The target is Stage V sporulation protein S from Erysipelotrichales, possibly a single domain of it: MKNGNKVMKITKGVIRTEEGIQDIPAYVTKCSSSLMHFLEEGSTVTIKAMGNRAIANTMKTIARAGKLLETENKILEISTPVFILEKIADTDSELAVFNINVSVR

The starting nanobody, numbered sequentially along the chain, was: QVQLQESGGGLVQAGGSLRLSCAASGSTFSIDVMGWYRQAPGKEREFVAAITDDGYAKYADSVKGRFTISRDNAKNTVYLQMNSLKPEDTAVYYCAVDLASSDDYDYWGQGTQVTVSS

Predicted starting complex, target first:
């Protein structure tokens, strides 16, 4: 039995520093560990991402989680990805947010 | 578009403390990184601190141990707690945000003056 649905935000995985824009260390690994935590609880997960780098990080996160699940003889399933328009608070503007659902068979 | 509103600057004696705030209009999905920069007269703008939406933070070496960055995602607000202030911390402090949907990170506040007297 699956344990409800969880929502995860995955970002570009960067931060501004004194030396300029740098990658957050082990960002995809951290995201994959969080995803695995929810999946091992029996949750389904909706991952939300905005922009090209965040979408790439989402796919890398899913791929890493899928590899980990294979070692446990489990199969990761994903939905057809969709873009959903989300309104920016206090404005009339909307942004396209990438959505993909992830579960274990 | 993001609008930034800064507050908390002022005049303080050396060794004192100030807390800067910057509220951003926009959803949490549109704002990935929030941070602070400062610019003293005749100097280049320099990085002070930045924080991600999940709390990962970076600091300039000159402020480590004295300044603490934090954010409240529900309010889209970033804070800078500045302790043990020194005259060399005197500058205009700028709030900055990095949007999720853009590789261009040039959303800046108007700046708030911090003056540390000896």
């Amino acid at each position: 039995m699956k344990n409800g649905n969880k929502v995860m935000k995955i970002t570009k995985g960067v931060i501004r520093t004194e030396e300029g824009i740098q990658d957050i260390p082990a960002y995809v690994t951290k995201c994959s560990s969080s995803l695995m935590h929810f999946l091992e609880e029996g949750s389904t997960v909706t991952i939300k991402a905005m922009g090209n780098r965040a979408i790439a990080n989402t796919m890398k996160t899913i791929a890493r989680a899928g590899k980990l699940l294979e070692t446990e003889n489990k199969i990761l399933e994903i939905s057809t990805p969709v873009f959903i328009l989300e309104k920016i608070a206090d404005t009339d503007s909307e942004l396209a947010v990438f959505n993909i659902n992830v579960s274990v068979r | 578009q993001v609008q930034l509103q800064e507050s908390g600057g002022g005049l303080v004696q050396a060794g004192g403390s100030l807390r800067l705030s910057c509220a951003a209009s926009g959803s949490t999905f549109s704002i990935d990184v929030m941070g602070w920069y400062r610019q003293a007269p005749g100097k280049e703008r320099e990085f002070v601190a930045a924080i991600t939406d999940d709390g990962y933070a970076k600091y300039a070496d000159s402020v480590k141990g004295r300044f603490t960055i934090s954010r409240d995602n529900a309010k889209n607000t970033v804070y800078l707690q500045m302790n043990s202030l020194k005259p060399e911390d005197t500058a205009v402090y700028y709030c900055a945000v990095d949007l999720a949907s853009s590789d261009d990170y040039d959303y800046w506040g108007q700046g708030t003056q911090v003056t540390v007297s000896s």

All structures and binding effects described here were predicted by computer, and none was measured.

The first step was S27V/S102Y. In CDR1, Ser27 grazed the target's Lys87, Ile88 and Ala89, while Ser102 in CDR3 shared a backbone hydrogen bond with target Lys12. The modelled interface deteriorated, and the starting design was kept. Val27 remained marginal, and Tyr102 moved onto target Gly51 and Asn52. The binder's Thr28 gained hydrogen bonds to the target backbone at Lys87 and Ile88, but these apparently did not repay the loss of bonds to Lys9 and Lys12.

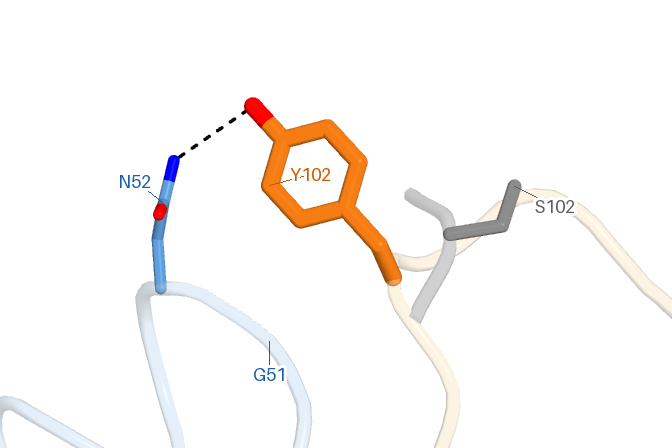
S102Y beside target Gly51 and Asn52, with the old side chain gray, the new one orange and target residues blue. Throughout, dashed lines are the polar contacts of just the one model drawn; the text follows the consensus of the predictions, so the two can differ.

Next came G26P/A100R. Gly26 in CDR1 only brushed target Ile88 and Ala89, and Ala100 in CDR3 lay against target Met50. The modelled interface deteriorated, leaving no reliable pose to inspect. Proline restricts the backbone, and arginine brings bulk and charge to a nonpolar contact, so either could have been responsible.

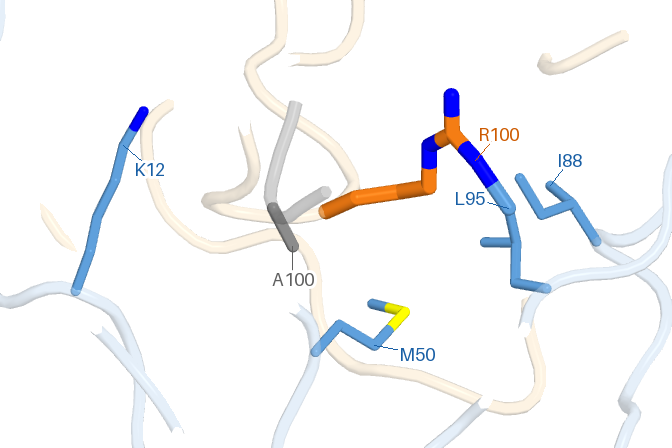
A100R with target Lys12, Met50, Ile88 and Leu95.

D32N/V33M/K58W changed Asp32, which formed a salt bridge with target Lys9 and touched Thr11, along with Val33 and Lys58, which both leaned on target Ile15, the lysine also reaching Thr17. The modelled interface deteriorated sharply, and the binder could not be placed with confidence. Two larger side chains may have crowded the Ile15 strand, although the lost charge could also have mattered.

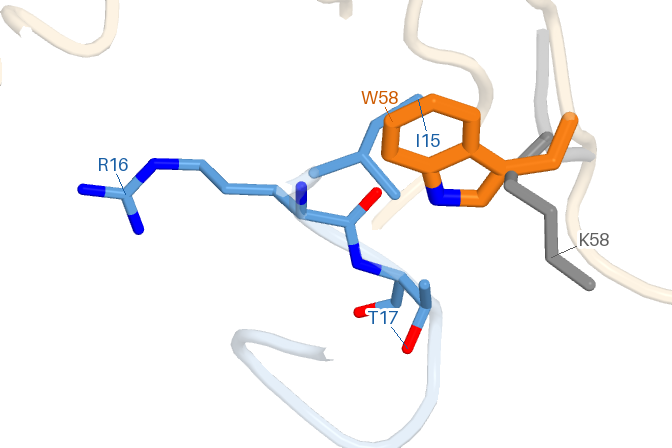
K58W overlaid on the earlier pose, with target Ile15, Arg16 and Thr17.

In I51A/Y105D, Ile51 of CDR2 had scarcely met target Ile15, whereas Tyr105 of CDR3 rested against target Arg16. A large deterioration of the modelled interface followed, with no dependable pose. Aspartate might seem a natural partner for arginine, but it offers little packing surface, and trimming Ile51 may have loosened the nanobody's own core.

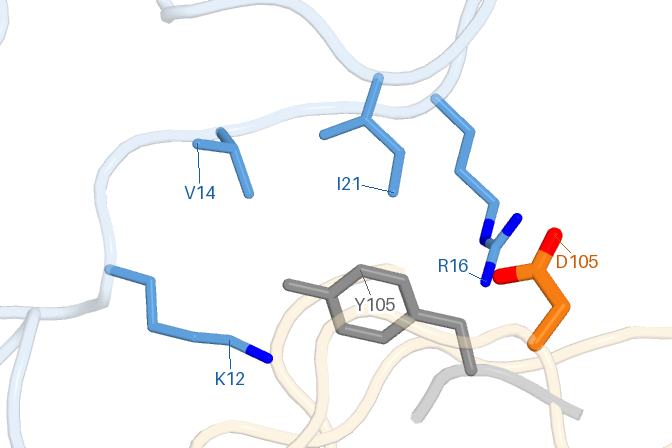
Y105D overlaid on the earlier pose, with target Lys12, Val14, Arg16 and Ile21.

The fifth step was Y56S/L99Y. Tyr56 in CDR2 covered the target's Ile15, Ile24 and Pro25, and Leu99 in CDR3 had a backbone hydrogen bond to target Lys12. The modelled interface deteriorated badly, and the binding mode became uncertain. Serine cannot cover a hydrophobic patch as an aromatic ring does, which made Y56S the likelier cause.

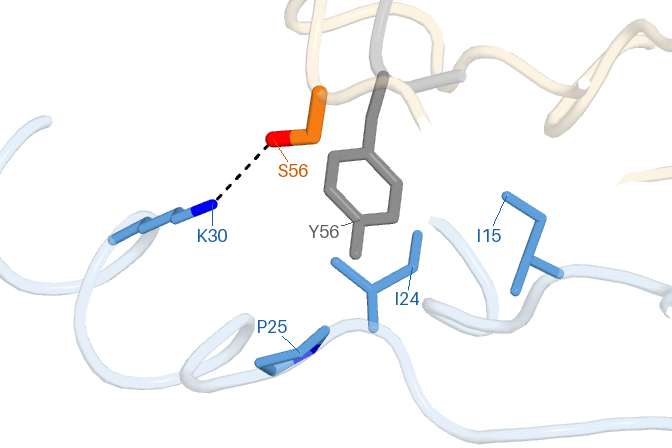
Y56S with target Ile15, Ile24, Pro25 and Lys30.

F29S/S30R altered neighbours in CDR1. Phe29 was seated against target Lys9, Lys48 and Met50, and Ser30 skimmed Met50 and Leu95. Here the modelled interface deteriorated. Arg30 reached Leu95, but Ser29 kept little of the ring's packing, and the binder lost its hydrogen bond and salt bridge to Lys9 and its hydrogen bond to Glu18. Removing a large nonpolar side chain probably left the loop less well supported.

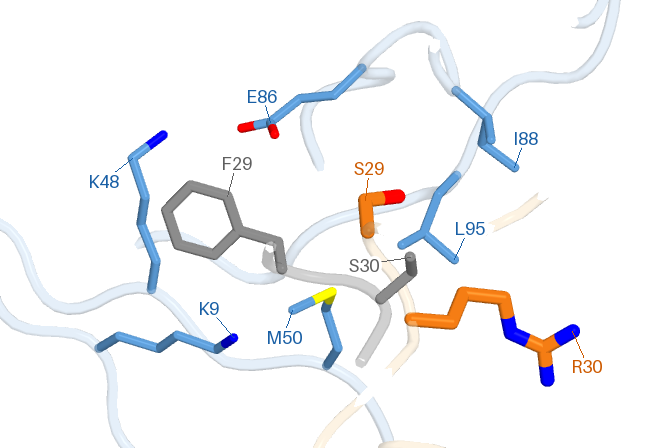
F29S/S30R with target Lys9, Lys48, Met50 and Leu95.

D32E/S101I lengthened Asp32, the partner of target Lys9 and Thr11, and replaced Ser101, a CDR3 residue at the fringe of target Met50. The modelled interface deteriorated severely, and no credible pose emerged. Since glutamate kept the charge, the trouble may have been its extra length or the bulk of isoleucine.

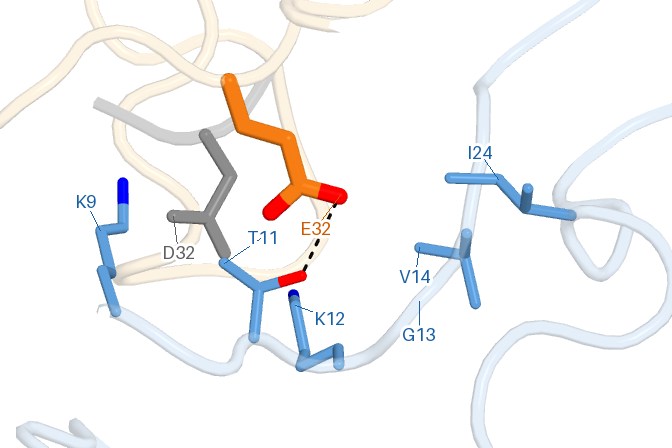
D32E with target Lys9, Thr11, Lys12 and Val14.

With F29M/D32T, the binder exchanged both the ring lying on target Lys9, Lys48 and Met50 and the carboxylate paired with Lys9. The modelled interface again deteriorated sharply, without a trustworthy pose. Disturbing both contacts with Lys9 at once may have been too much for this CDR1 arrangement.

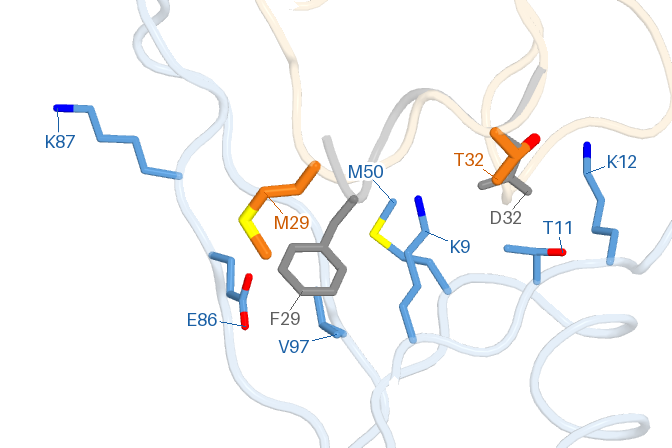
F29M/D32T overlaid on the earlier pose, with target Lys9, Thr11, Lys12 and Met50.

S30Q/Y56A combined a mutation at Ser30, lightly touching target Met50 and Leu95, with removal of the ring over target Ile15, Ile24 and Pro25. The deterioration of the modelled interface was large, and the pose unresolved. As with serine, a small residue at position 56 presumably left that patch uncovered. The starting sequence remained the best design so far.

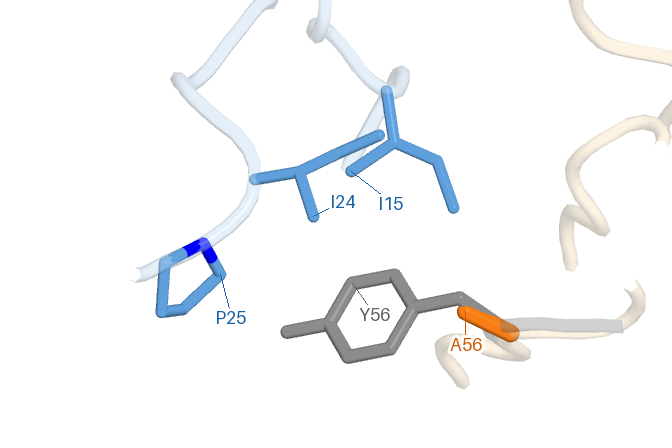
Y56A overlaid on the earlier pose, with target Ile15, Ile24 and Pro25.

The tenth step, V33I/T52N, involved Val33 in CDR1 and Thr52 in CDR2, both in contact with target Ile15. The modelled interface improved, and both mutations were carried forward. Ile33 now reached target Val14 as well, while Asn52 only brushed Ile15 and Ile24. The binder's Asp98 gained a salt bridge to Arg16, and those from Asp32 to Lys9 and Asp54 to Lys30 disappeared. A closer fit along the target's Val14–Arg16 strand seemed to outweigh those losses.

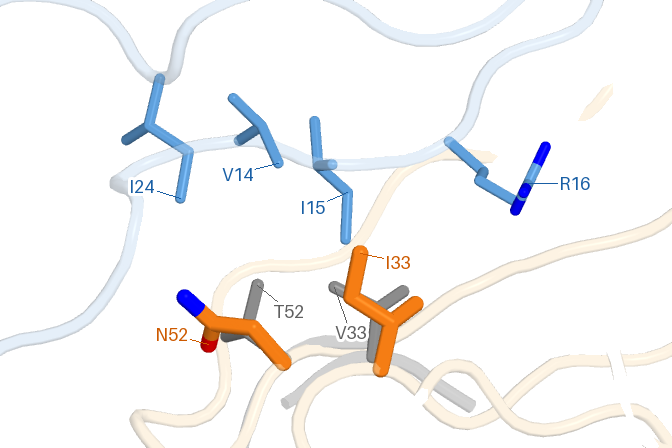
V33I/T52N with target Val14, Ile15, Arg16 and Ile24.

On this new background came S30P/A50W/L99R. Ser30 bordered target Met50 and Leu95, Ala50 in CDR2 sat against target Ile15 and Arg16, and Leu99 had its backbone hydrogen bond to Lys12. The modelled interface deteriorated steeply, with no convincing placement. Tryptophan probably lacked room where alanine already met the strand, though a stiffened CDR1 or a positive charge near Lys12 could have contributed.

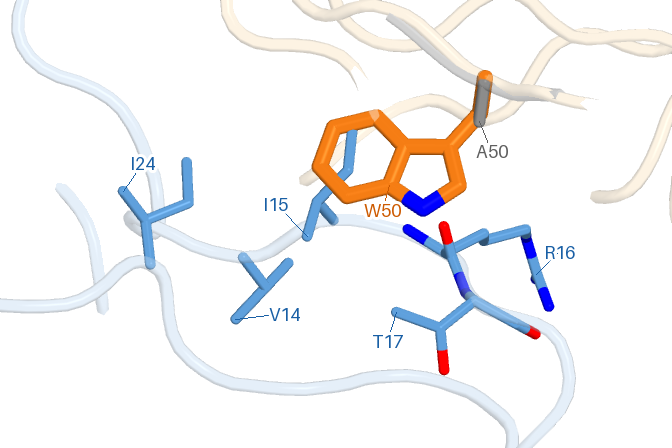
A50W overlaid on the earlier pose, with target Val14, Ile15, Arg16 and Thr17.

S30G/L99Y/S101T revisited Ser30, beside target Met50 and Leu95, and Leu99, bonded to Lys12, and also changed Ser101, which now had no consistent contact. The modelled interface was essentially unchanged, so the mutations were not kept. Gly30 stayed peripheral, Tyr99 merely grazed Lys12, and Thr101 settled on Met50, perhaps an even trade. That Tyr99 was tolerated here cast further suspicion on Y56S in the fifth step.

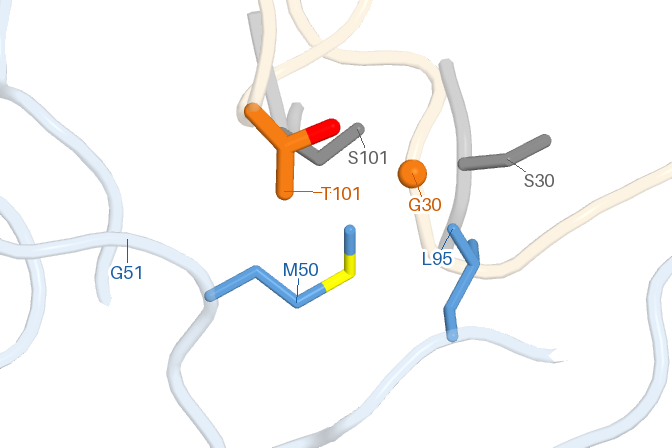
S30G/S101T with target Met50, Gly51 and Leu95.

D53I/K58A/D98E followed. In CDR2, Asp53 was paired with target Lys9 and Lys58 lay along target Ile15 and Thr17, while Asp98 in CDR3 was paired with Arg16. The modelled interface improved, making this the best design so far. Ile53 packed against target Thr11, Ala58 made only light contact, and the longer Glu98 bridged both Lys12 and Arg16. The binder's Asn52 gained a hydrogen bond to the Val14 backbone and Asp54 one to Thr11, while Ser30 met Met50 and Phe29 lost its packing. Together the mutations seemed to trade Lys9 for a better hold on Thr11 through Arg16.

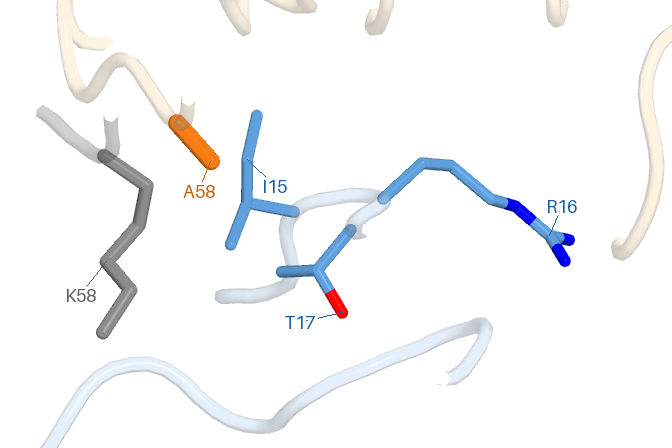
K58A with target Ile15, Arg16 and Thr17.

A50W/Y56M then replaced Ala50, against target Arg16, and Tyr56, against target Ile15 and Ile24. The modelled interface deteriorated drastically and yielded no reliable pose. Both positions had been changed in earlier large setbacks, so crowding by tryptophan and loss of the flat ring were both plausible causes.

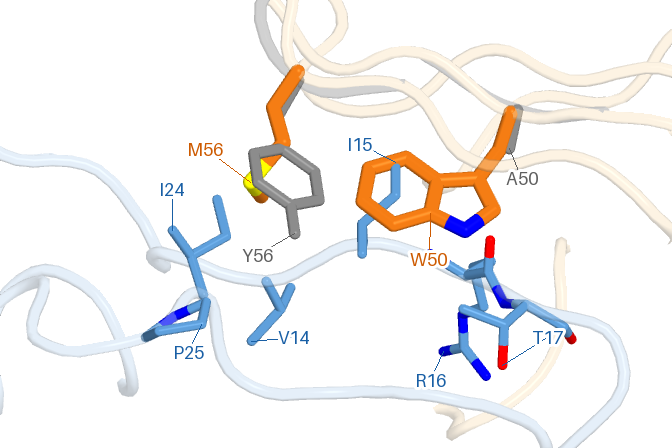
A50W/Y56M overlaid on the earlier pose, with target Ile15, Arg16, Ile24 and Pro25.

In I51F/D103N, Ile51 was hardly in touch with target Ile15, and Asp103 in CDR3 had a backbone hydrogen bond to target Arg16. The modelled interface deteriorated, and the pose shifted. Phe51 stayed marginal, while Asn103 kept its bond and added one to Lys12. The binder's Phe29 returned to Lys9, Lys48 and Met50, but Asp32, Ile33 and Ile53 lost their packing on Lys12, Arg16 and Thr11, respectively. This suggested that the central contacts were worth more than those regained.

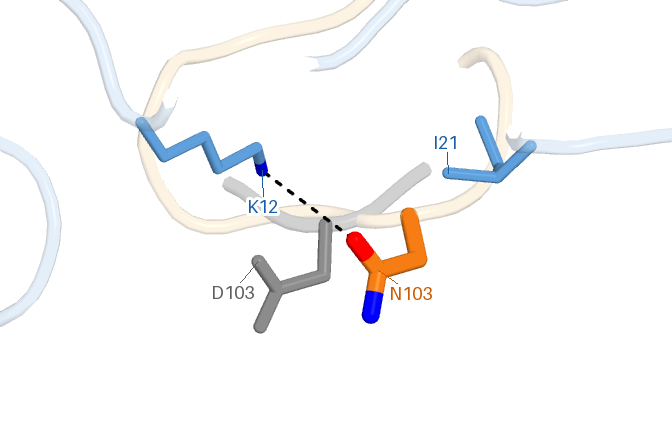
D103N with target Lys12 and Ile21, the earlier binder overlaid on the new pose.

The next step was F29M/Y105Q. By now Phe29 only skimmed target Ile88 and Leu95, and Tyr105 still rested on target Arg16. The modelled interface improved, and both mutations were kept. Met29 packed against Ile88 and Leu95, the binder's Ser30 moved from Met50 to Leu95, and Gln105 largely withdrew from Arg16. Asp103 gained a salt bridge to target Arg53, while those from Glu98 to Lys12 and Asp104 to Arg16 were lost. Flexible methionine may have suited the site CDR1 now faced, unlike in the eighth step, where it came with D32T on the starting background.

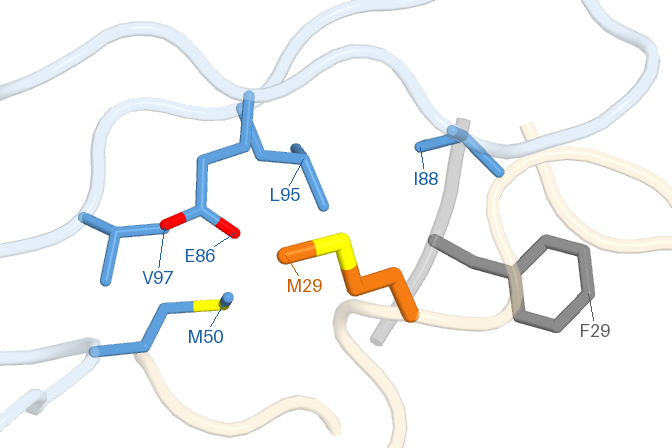
F29M with target Met50, Ile88 and Leu95, the earlier binder overlaid on the new pose.

D32A/A100R/D103E changed Asp32, lying against target Lys12, Ala100, against Met50, and Asp103, which held both Arg16 and Arg53. The modelled interface deteriorated sharply, leaving the pose undetermined. No single cause could be assigned, but every variant that replaced Asp32 or introduced Arg100 had fared poorly.

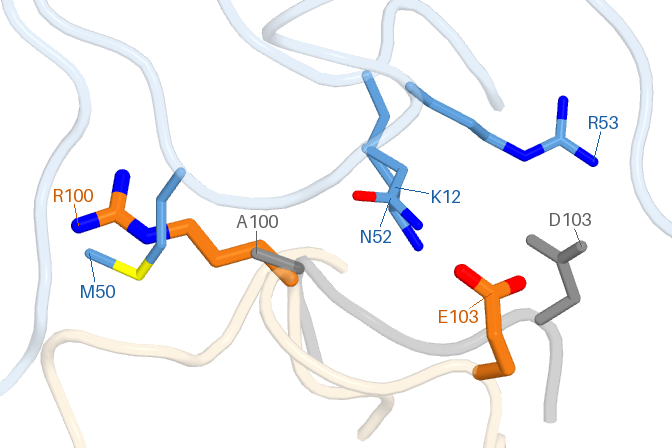
A100R/D103E overlaid on the earlier pose, with target Lys12, Met50, Asn52 and Arg53.

The best design overall came from the sixteenth step and carried F29M/V33I/T52N/D53I/K58A/D98E/Y105Q. Its modelled interface was confidently placed and greatly improved over the start: QVQLQESGGGLVQAGGSLRLSCAASGSTMSIDIMGWYRQAPGKEREFVAAINIDGYAAYADSVKGRFTISRDNAKNTVYLQMNSLKPEDTAVYYCAVELASSDDQDYWGQGTQVTVSS

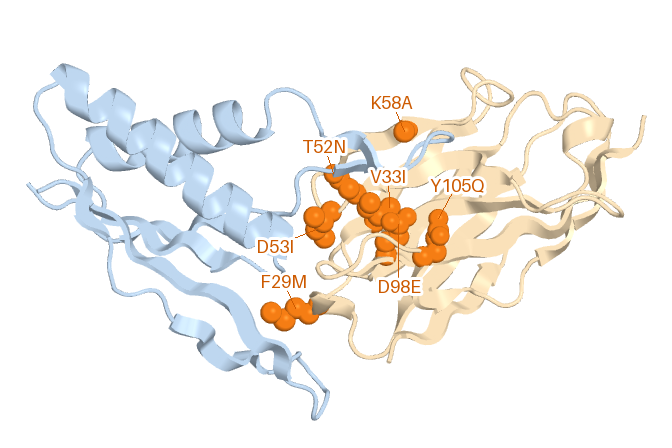
The final complex, with the target pale blue, the binder pale orange and mutated side chains as orange spheres.

The predictions favor a binder built around the target's Thr11–Glu18 stretch. On the binder, that meant a branched hydrophobe at 33 for Val14 and Ile15, an aromatic ring at 56 for Ile15 and Ile24, and framework Phe47 along Arg16 to Glu18. Asn52 supplied a hydrogen bond to the target backbone, and Ile53 and Asp54 engaged Thr11. Acidic side chains at 98 and 103 suited target Arg16 and Arg53, while Asp32 and the CDR3 backbone held Lys12. At the edge, a flexible nonpolar residue at 29 fitted target Ile88 and Leu95.

The predictions also favor keeping binder positions 50, 58 and 100 small, and argue against replacing Tyr56 or Asp32, whereas salt bridges to target Lys9 and Lys30 appeared dispensable. Because every step combined mutations, these preferences remain inferences about groups of changes.